Engineer: Let's start from Glu72 of the target, a strand residue with Glu70, Glu74 and Glu110 close by. The target is ribosomal protein S18-alanine N-acetyltransferase from Terriglobus, possibly one domain of it. The binder is an antibody Fv, with heavy chain HC and light chain LC, each numbered sequentially.

Target sequence: MIVRPASAADTDDVLAMIRAVPDLPQWGREALAVTTFGVRSAGAPVRRLLVAEDGGKLAGFVQFVVLLDEAELEGMAVQRACRGQGVGRLLLQHAVEIVRADGATRFHLEVRRSNEAALQLYRSAGFVEVGARRSYYAQPVEDALLLQLSLAKNG

Starting HC and LC: VH: EVQLQQSGAELVRPGSSVKISCKGSGYTLTDYAINWVKQRPGQGLEWIGQIDLEDSLTNYNGKFKGKATLTADKSSSTAYMQLSSLTSEDSAVYFCASLHFSRKGVHDFWGQGTSVTVSS VL: DIVLTQSPASLTVSLGQRATISCRASESLGGPFLPLFHWYQQKPGQPPKLLIYRASILASGIPARFSGSGSRTDFTLTINPVEADDVATYYCQQGNFLPPTFGGGTKLEIK

This is the structural model for those sequences.
């Protein structure tokens, strides 16, 4: 299992994983391409997309953005056949390392309140609840919990 | 404090070109992109493109490729936009703008606007 | 291009009332913390002025009677209470995807 930055060749597979998980932002092809391969400038948001690969087949992805000292996990998914094998933890660990290296001191995310598996993963990584958003998700309508990981620069 | 000063109004003929300047003063603008925005009378806003003052890298709205050309002079903190092959559809007010992100919040800086009128 | 659909196109309210302006994006513009979605105010003869940054953060110097909310595709600007100085056109704008795009605008008028 290898975690690496996505390339343009991964776009169709990542889109398929996004479409399989309605709670994720439903990004189009062009939007995803801009996120991964757009021009960067100082002080602008930096969006990154990592994929987990096993034998040439994508097992999952994580997408996140960094702006100044803040970062946000925008989406993460693991292929159904690959769940329960630590793929989500590996993706999250790599994202945290990159977010810290990019200079963020806070890493945020949102998650469906009833998603016990995701909550367990995030809490084990040190994320704590900092709020909620009422009726954030649909099908069914449900609140999101807002979580934050504090990151210390060099210690 | 950051200020963006644009060149004055232009009255031009169809088929000609015009070049609008946007001069920055105050903080160093080399860390930020200068954006150009078009507004026709009574109309909404359209993003034309941006140019990074440090390395002159540009991004254009595809609708304005071939119409607008963005350049910059880092030493004078000035961005330029040239509009070519002018038609009545190019009559508008053109703004330059930059967003400044900091831990204290965000500030937007806009030029005063440059009116371009294309008429015979 | 990402289409931002504002509603209503115009809005007439009495002084002291609440004004609510909606903006819907054709694609998700990010999560609840870092959506690159902004609200601008524009008065005649002036450039636009940033009101709300990242959907919910007041820009410097903007009074607290302005507020924003939303993430992903659905965003709202609220002005409460409306004052005479608020007569203007309001635009939503996304910067998540190239090209950045604006909504069509909402004119606010006082009854």
């Amino acid at each position: 299992m290898i975690v690496r930055p996505a390339s343009a060749a991964d776009t169709d597979d990542v889109l398929a994983m996004i479409r399989a998980v309605p709670d994720l932002p439903q990004w189009g092809r062009e939007a995803l391409a801009v996120t991964t391969f757009g021009v960067r400038s100082a002080g602008a948001p930096v969006r990154r997309l990592l994929v987990a690969e096993d034998g040439g087949k994508l097992a999952g992805f994580v997408q996140f953005v960094v702006l100044l000292d803040e970062a946000e996990l925008e989406g993460m998914a693991v292929q159904r056949a690959c769940r329960g094998q630590g793929v989500g933890r590996l993706l999250l660990q790599h994202a945290v390392e990159i977010v810290r290296a990019d200079g963020a001191t806070r890493f945020h995310l949102e998650v469906r309140r009833s998603n016990e598996a995701a909550l367990q993963l995030y809490r084990s990584a040190g994320f704590v609840e900092v709020g909620a958003r009422r009726s954030y998700y649909a099908q069914p309508v449900e609140d999101a919990l807002l979580l934050q990981l504090s990151l210390a620069k060099n210690g | 404090e950051v200020q963006l000063q644009q060149s004055g109004a232009e009255l031009v003929r169809p088929g000609s070109s015009v070049k609008i300047s946007c001069k920055g003063s105050g903080y160093t603008l080399t860390d930020y992109a200068i954006n150009w925005v078009k507004q026709r009378p009574g109309q909404g806003l359209e993003w034309i493109g941006q140019i990074d003052l440090e390395d002159s890298l540009t991004n254009y709205n595809g609708k304005f490729k071939g119409k607008a050309t963005l350049t910059a002079d880092k030493s004078s903190s000035t961005a330029y936009m040239q509009l070519s092959s002018l038609t009545s559809e190019d009559s508008a007010v053109y703004f330059c703008a930059s967003l400044h992100f900091s831990r204290k919040g965000v500030h937007d800086f806009w030029g005063q606007g440059t009116s371009v009128t294309v008429s015979s | 291009d990402i289409v931002l659909t504002q509603s209503p196109a115009s809005l007439t309210v009495s002084l002291g009332q609440r004004a609510t302006i909606s903006c819907r994006a054709s694609e998700s513009l990010g999560g609840p913390f870092l959506p690159l979605f902004h609200w601008y105010q524009q008065k005649p003869g002036q450039p636009p002025k940033l009101l709300i940054y990242r959907a919910s953060i007041l820009a410097s110097g903007i009074p607290a009677r302005f507020s924003g909310s939303g993430s992903r595709t659905d965003f709202t600007l609220t002005i409460n209470p409306v004052e005479a100085d608020d007569v203007a056109t309001y635009y939503c704008q996304q910067g998540n995807f190239l090209p950045p795009t604006f909504g069509g605008g909402t004119k606010l008028e006082i009854k």

How does the Fv meet that acidic strand?

Analyst: Mostly through LC. The backbones of Phe33 and Leu34 both hydrogen-bond to target Glu72, while their side chains reach nonpolar neighbors. LC Arg54 forms a salt bridge with target Glu70, and LC Arg72 forms one with target Glu110. On HC, Arg103 pairs with target Asp69. All of this, structures and outcomes alike, is computed; no binding has been measured.

Engineer: The starting design is our first template. What does LC p.Leu34Pro do?

Analyst: Leu34 packs on target Val65, Leu67, Glu70, Ala71 and Glu72, besides its backbone bond. The mutation is predicted to be strongly damaging, so the template stays. The model finds no reliable placement for Pro34. Proline restricts the backbone, which may suit this backbone-bonded position poorly.

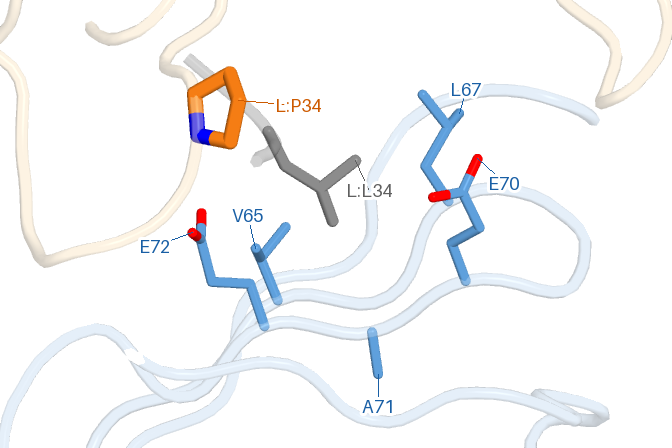
Old side chain gray, new one orange, target blue: LC p.Leu34Pro, laid onto the earlier pose, near target Val65, Leu67, Glu70, Ala71 and Glu72. Only one of the repeated predictions is pictured each time, with dashes for its possible hydrogen bonds; some don't hold up in repeat predictions, and the text doesn't count them.

Engineer: Next is a double mutant, HC p.Ser102Lys/LC p.Phe33Leu.

Analyst: HC Ser102 only grazes target Leu68. LC Phe33 packs on target Glu72, His108, Leu109 and Leu146. The pair scores far below the template, which is kept, and neither new residue is placed with confidence. Leucine lacks phenylalanine's aromatic ring, a possible cause, but the lysine arrives with it and the two effects can't be separated.

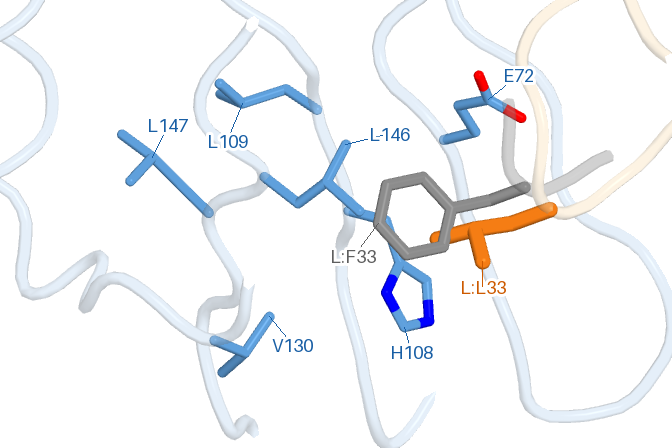
LC p.Phe33Leu near target Glu72, His108, Leu109, Val130, Leu146 and Leu147.

Engineer: LC Gly31 lies near target Glu72, Glu110 and Tyr136. What about LC p.Gly31Lys, a positive charge among acids?

Analyst: Glycine makes only slight contact there. The calculation disfavors the lysine, plainly rather than drastically, and the template is unchanged. The lysine has no dependable position in the model, so the contacts don't explain the drop. Its bulk may outweigh the attraction of opposite charges.

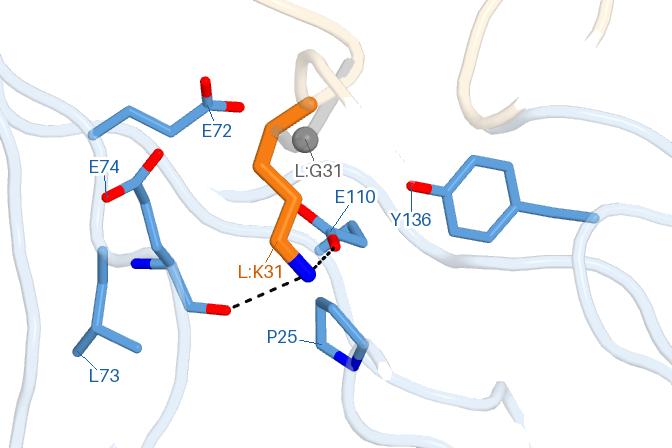
LC p.Gly31Lys near target Pro25, Glu72, Leu73, Glu74, Glu110 and Tyr136.

Engineer: And a positive charge at the aromatic position, LC p.Phe33Arg?

Analyst: That replaces the ring resting on target Glu72, His108, Leu109 and Leu146. Binding is predicted to be severely impaired, and we keep the template. Arg33 can't be placed confidently. Glu72 could attract it, but a charged side chain is probably a poor substitute for a ring beside leucines.

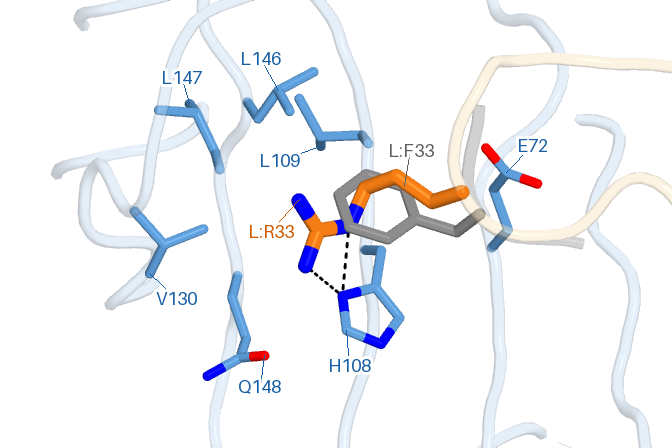
LC p.Phe33Arg near target Glu72, His108, Leu109, Val130, Leu146, Leu147 and Gln148.

Engineer: Suppose we remove the side chain at 34 altogether, with LC p.Leu34Gly.

Analyst: Leu34 covers target Val65, Leu67 and Ala71 as well as the two glutamates, Glu70 and Glu72. The glycine mutant scores far below the template, which stays in place. Its modelled contacts are too uncertain to read, though glycine plainly has no side chain to fill that nonpolar surface.

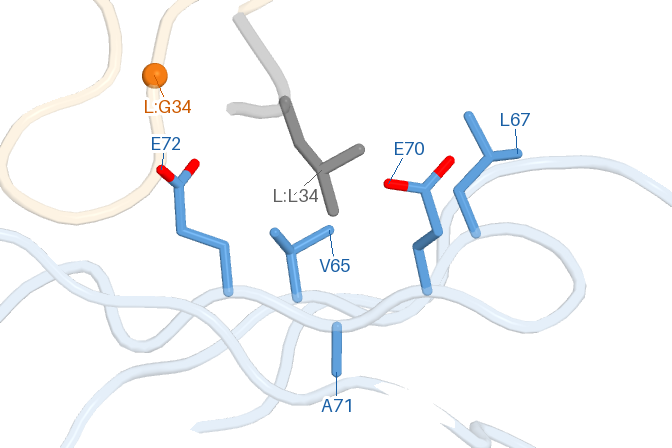
LC p.Leu34Gly, laid onto the earlier pose, near target Val65, Leu67, Glu70, Ala71 and Glu72.

Engineer: Then something larger, in LC p.Leu34Tyr/LC p.Leu98Lys?

Analyst: Leu34 has the contacts just described, and Leu98 brushes target Val34. Together the mutations are predicted to be highly damaging, so the template remains. The model commits to no position for either. Tyrosine's size and polar hydroxyl may fit poorly at 34, but Lys98 could share the blame.

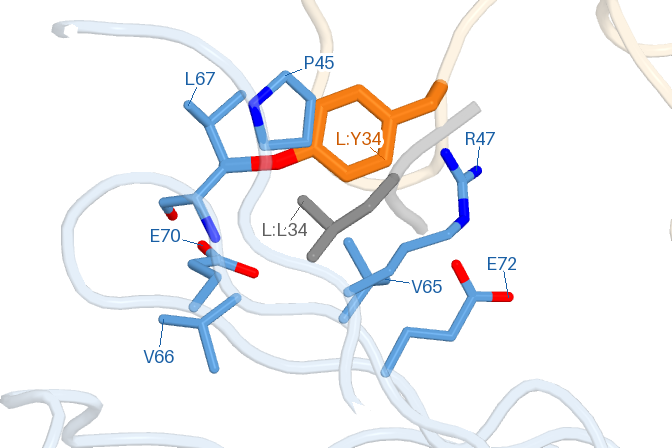
LC p.Leu34Tyr near target Pro45, Arg47, Val65, Val66, Leu67, Glu70 and Glu72.

Engineer: Back to the glycine at 31, now with an aromatic: LC p.Gly31Tyr.

Analyst: Again the starting residue makes only light contact with target Glu72, Glu110 and Tyr136. The modelled interaction gets much weaker, and the template holds. No trustworthy contacts emerge for Tyr31. Lysine also lost ground here, so limited room for a side chain is a reasonable inference.

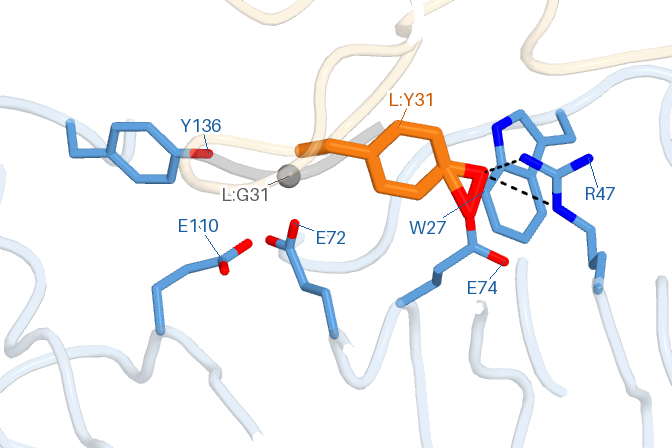
LC p.Gly31Tyr near target Trp27, Arg47, Glu72, Glu74, Glu110 and Tyr136.

Engineer: Leu34 also touches Glu70 and Glu72. Could LC p.Leu34Arg exploit them?

Analyst: The calculation strongly disfavors it, and the template is retained. Arg34 gets no clear placement. Two glutamates are nearby, but so are target Val65, Leu67 and Ala71, and a charge is likely unwelcome against that nonpolar group.

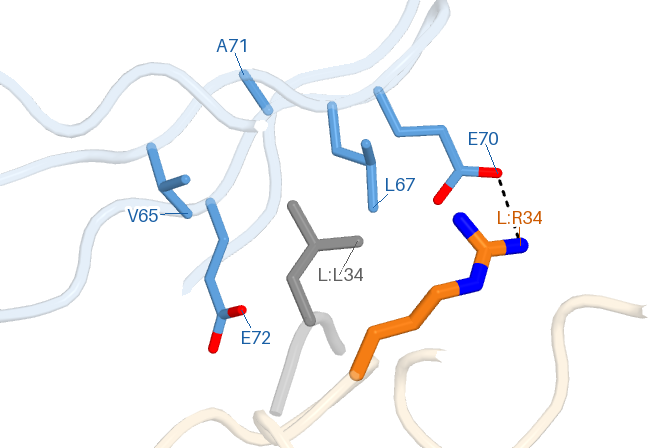
LC p.Leu34Arg near target Val65, Leu67, Glu70, Ala71 and Glu72.

Engineer: What about a subtler change there, LC p.Leu34Ile?

Analyst: Leucine and isoleucine are equal in size and both nonpolar. This mutation is predicted to be advantageous, and the mutant becomes the new template. Ile34 keeps every contact Leu34 had, including the backbone bond to target Glu72, while LC Arg54 now also packs on target Leu67. That extra contact may help, but the gain isn't fully explained.

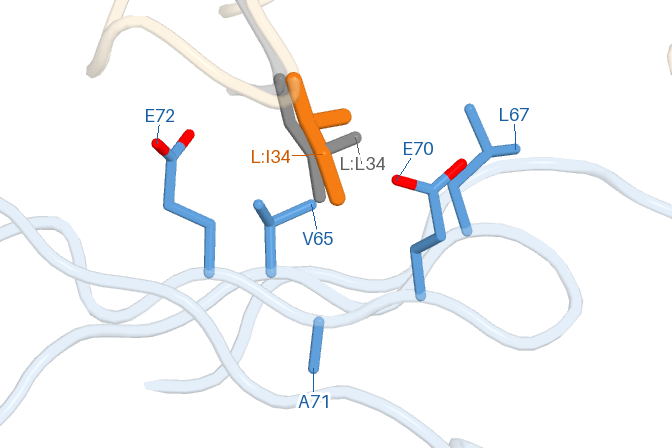
LC p.Leu34Ile near target Val65, Leu67, Glu70, Ala71 and Glu72.

Engineer: On this template, does isoleucine also work next door, as LC p.Phe33Ile?

Analyst: Phe33 now packs on target Glu72, His108 and Leu146, with its backbone bond to Glu72 intact. The mutant scores far below, so the template doesn't change. Ile33 touches only His108, and the backbone bond is gone. New contacts from HC Tyr32 to target Ser41 and from LC Pro32 to target Arg133 don't compensate. A smaller, non-aromatic side chain probably covers too little here.

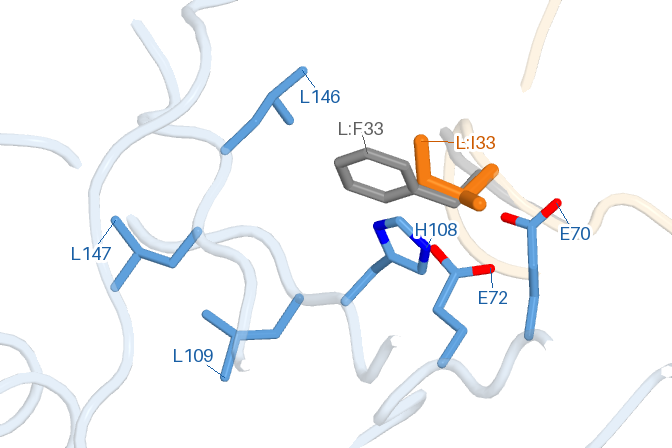
LC p.Phe33Ile near target Glu70, Glu72, His108, Leu109, Leu146 and Leu147.

Engineer: Now one mutation in each chain: HC p.Phe101Leu/LC p.Pro32Arg.

Analyst: HC Phe101 packs on target Gly43 and Leu67, LC Pro32 on target Glu110. Binding is predicted to be greatly impaired, and the template stands. Neither replacement is confidently posed. Losing an aromatic ring and adding a charge could each hurt, and nothing here tells them apart.

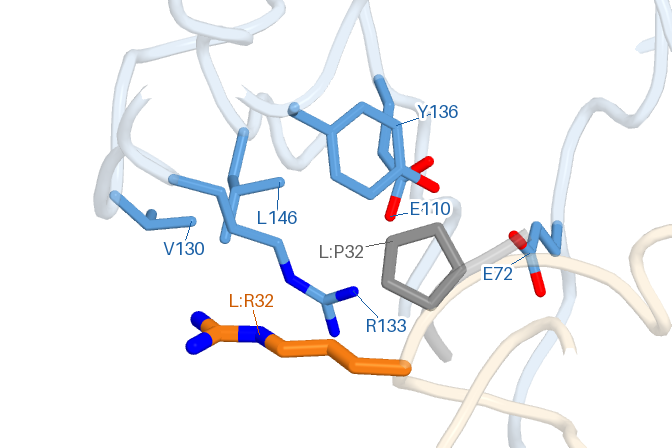
LC p.Pro32Arg near target Glu72, Glu110, Val130, Arg133, Tyr136 and Leu146.

Engineer: LC Phe97 packs on target Trp27 and Ala31. What if it turns polar, with LC p.Phe97Gln?

Analyst: It is predicted to be tolerated, level with the template, which we keep. Gln97 only skims target Glu30, Ala31 and Val34, and LC Asp1 loses its backbone bond to Glu30, along with an unfavorable closeness of like charges. Elsewhere, LC Asn96 gains a hydrogen bond to target Arg47, HC Phe101 packs on Ala44 and LC Pro32 on Leu146. These gains may offset the lost aromatic packing.

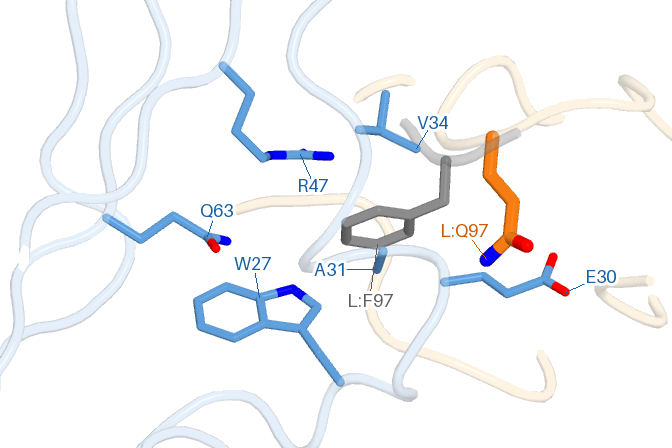
LC p.Phe97Gln near target Trp27, Glu30, Ala31, Val34, Arg47 and Gln63.

Engineer: LC Gly30 barely meets target Glu74. Does LC p.Gly30Tyr make more of it?

Analyst: It does pack on Glu74, yet the mutant scores far below the template, which remains. HC Phe101 loses its packing on target Leu67. An aromatic ring against a charged glutamate is probably a poor trade for that nonpolar contact.

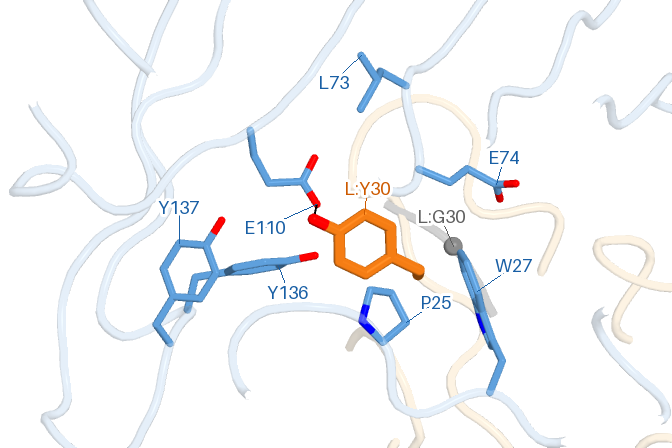
LC p.Gly30Tyr near target Pro25, Trp27, Leu73, Glu74, Glu110, Tyr136 and Tyr137.

Engineer: One more nonpolar option at 33, then: LC p.Phe33Val.

Analyst: The ring it replaces sits on target Glu72, His108 and Leu146. Valine is predicted to be severely damaging, so the template is kept. The model gives it no settled pose. Like isoleucine, it is smaller than phenylalanine and has no ring.

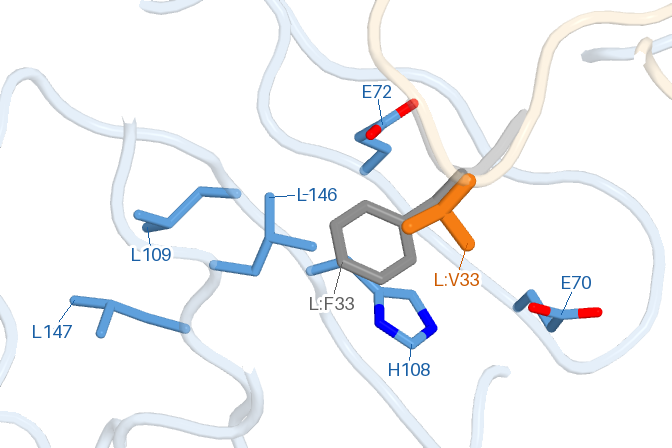
LC p.Phe33Val near target Glu70, Glu72, His108, Leu109, Leu146 and Leu147.

Engineer: Here are two HC positions without steady target contact: HC p.Leu57Glu/HC p.Gly105Tyr.

Analyst: The pair is predicted to improve binding and becomes the template. Neither new residue gains a steady contact, but the pose shifts. HC Gln50 now hydrogen-bonds to target Ser41, and the HC Arg103 backbone to target Glu70. On the debit side, Arg103 comes near target Arg106, HC Phe101 leaves Gly43 and Leu67, and LC Arg54 leaves Leu67. The new polar contacts may account for the gain, though credit can't be divided between the mutations.

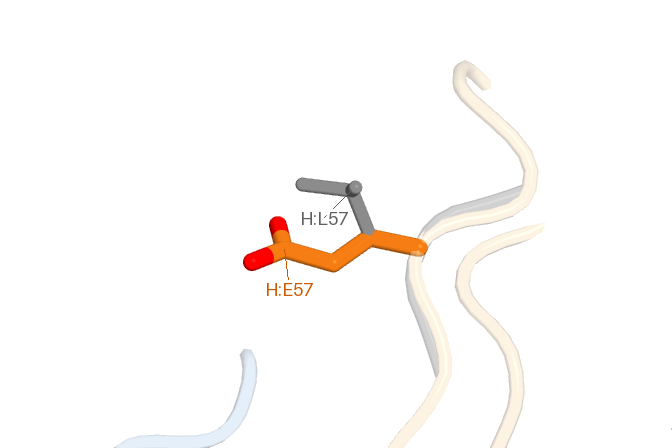
HC p.Leu57Glu, with the old binder laid onto the new pose and no target residue close enough to draw.

Engineer: HC Arg103 now has a salt bridge with target Asp69, plus its backbone bond to and packing on Glu70. What about HC p.Arg103Lys/LC p.Gly30Asn?

Analyst: LC Gly30 still only grazes Glu74. The calculation strongly disfavors this pair, leaving the template as it was. Lys103 keeps both Glu70 contacts but not the salt bridge, despite having the same charge. Asn30 lightly touches Glu72 and Glu74. The lost salt bridge is a plausible cause, but Asn30 may contribute.

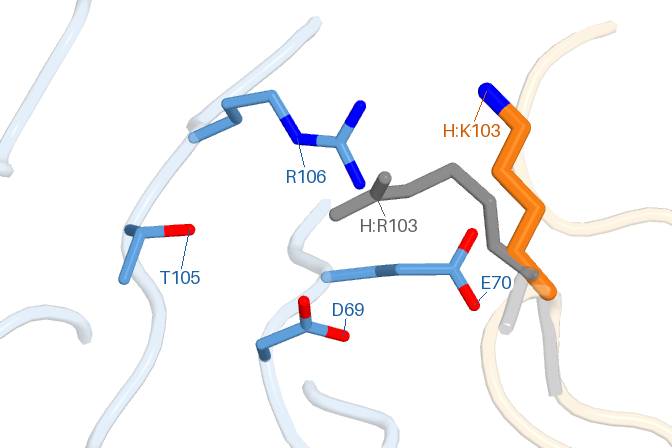
HC p.Arg103Lys near target Asp69, Glu70, Thr105 and Arg106.

Engineer: And LC p.Phe37Met, at a residue that has no steady target contact?

Analyst: The modelled interaction gets stronger, and this mutant becomes the template. Met37 doesn't steadily touch the target either, and LC Leu98 even loses its packing on target Val39. The contacts offer no explanation for the gain.

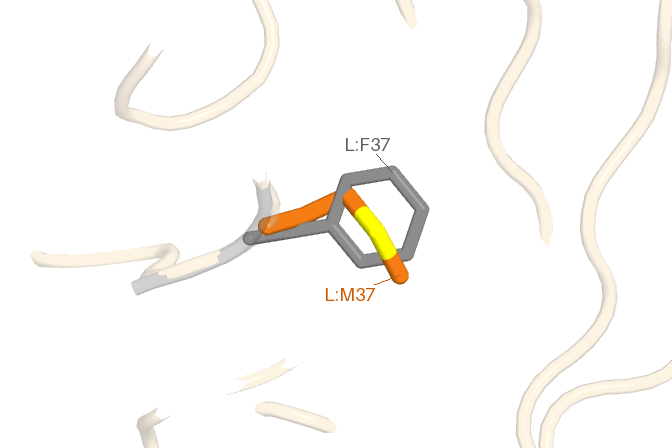
LC p.Phe37Met, with no target residue close enough to draw.

Engineer: Which design finishes on top?

Analyst: This last one, carrying LC p.Leu34Ile, HC p.Leu57Glu/HC p.Gly105Tyr and LC p.Phe37Met. It is predicted to be far better than the starting design, with a confident modelled interface in which HC Tyr105 now packs on target Leu68.

Final HC and LC: VH: EVQLQQSGAELVRPGSSVKISCKGSGYTLTDYAINWVKQRPGQGLEWIGQIDLEDSETNYNGKFKGKATLTADKSSSTAYMQLSSLTSEDSAVYFCASLHFSRKYVHDFWGQGTSVTVSS VL: DIVLTQSPASLTVSLGQRATISCRASESLGGPFIPLMHWYQQKPGQPPKLLIYRASILASGIPARFSGSGSRTDFTLTINPVEADDVATYYCQQGNFLPPTFGGGTKLEIK

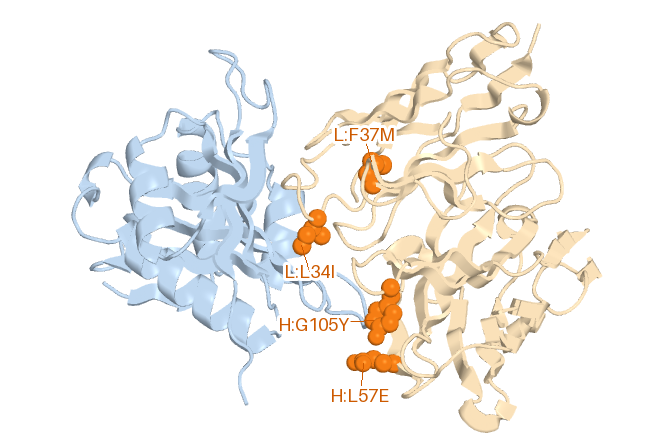
The whole final complex, target pale blue and binder pale orange, with side chains that differ from the start as orange spheres.

Engineer: So what does this target want from a binder?

Analyst: The predictions favor a nonpolar, aromatic-anchored LC loop against the Glu72 strand, with charges kept to its edges. At LC 33 they favor phenylalanine: isoleucine, valine and arginine each fall far behind, as does leucine in its double mutant. LC 34 favors isoleucine, then leucine. Glycine, proline and arginine fail there in the model, and tyrosine does so alongside Lys98.

Glycine is the safer choice at LC 31, where lysine and tyrosine both lose, and at LC 30, where tyrosine loses and asparagine is tested only with Lys103. LC 97 is more forgiving, since phenylalanine and glutamine come out level.

For charge, the final model keeps LC Arg54 with target Glu70 and LC Arg72 with Glu110, though neither arginine has been varied. Arginine at HC 103 also looks worth keeping, with less certainty. So do HC Phe101 and LC Pro32, changed only together. Glu57 and Tyr105 on HC are favored as a pair, and Met37 on LC for reasons the contacts don't show. Above all, the predictions advise against chasing the target's acidic residues with new positive charges inside the LC loop: lysine at 31 and arginine at 33 or 34 all score below the template.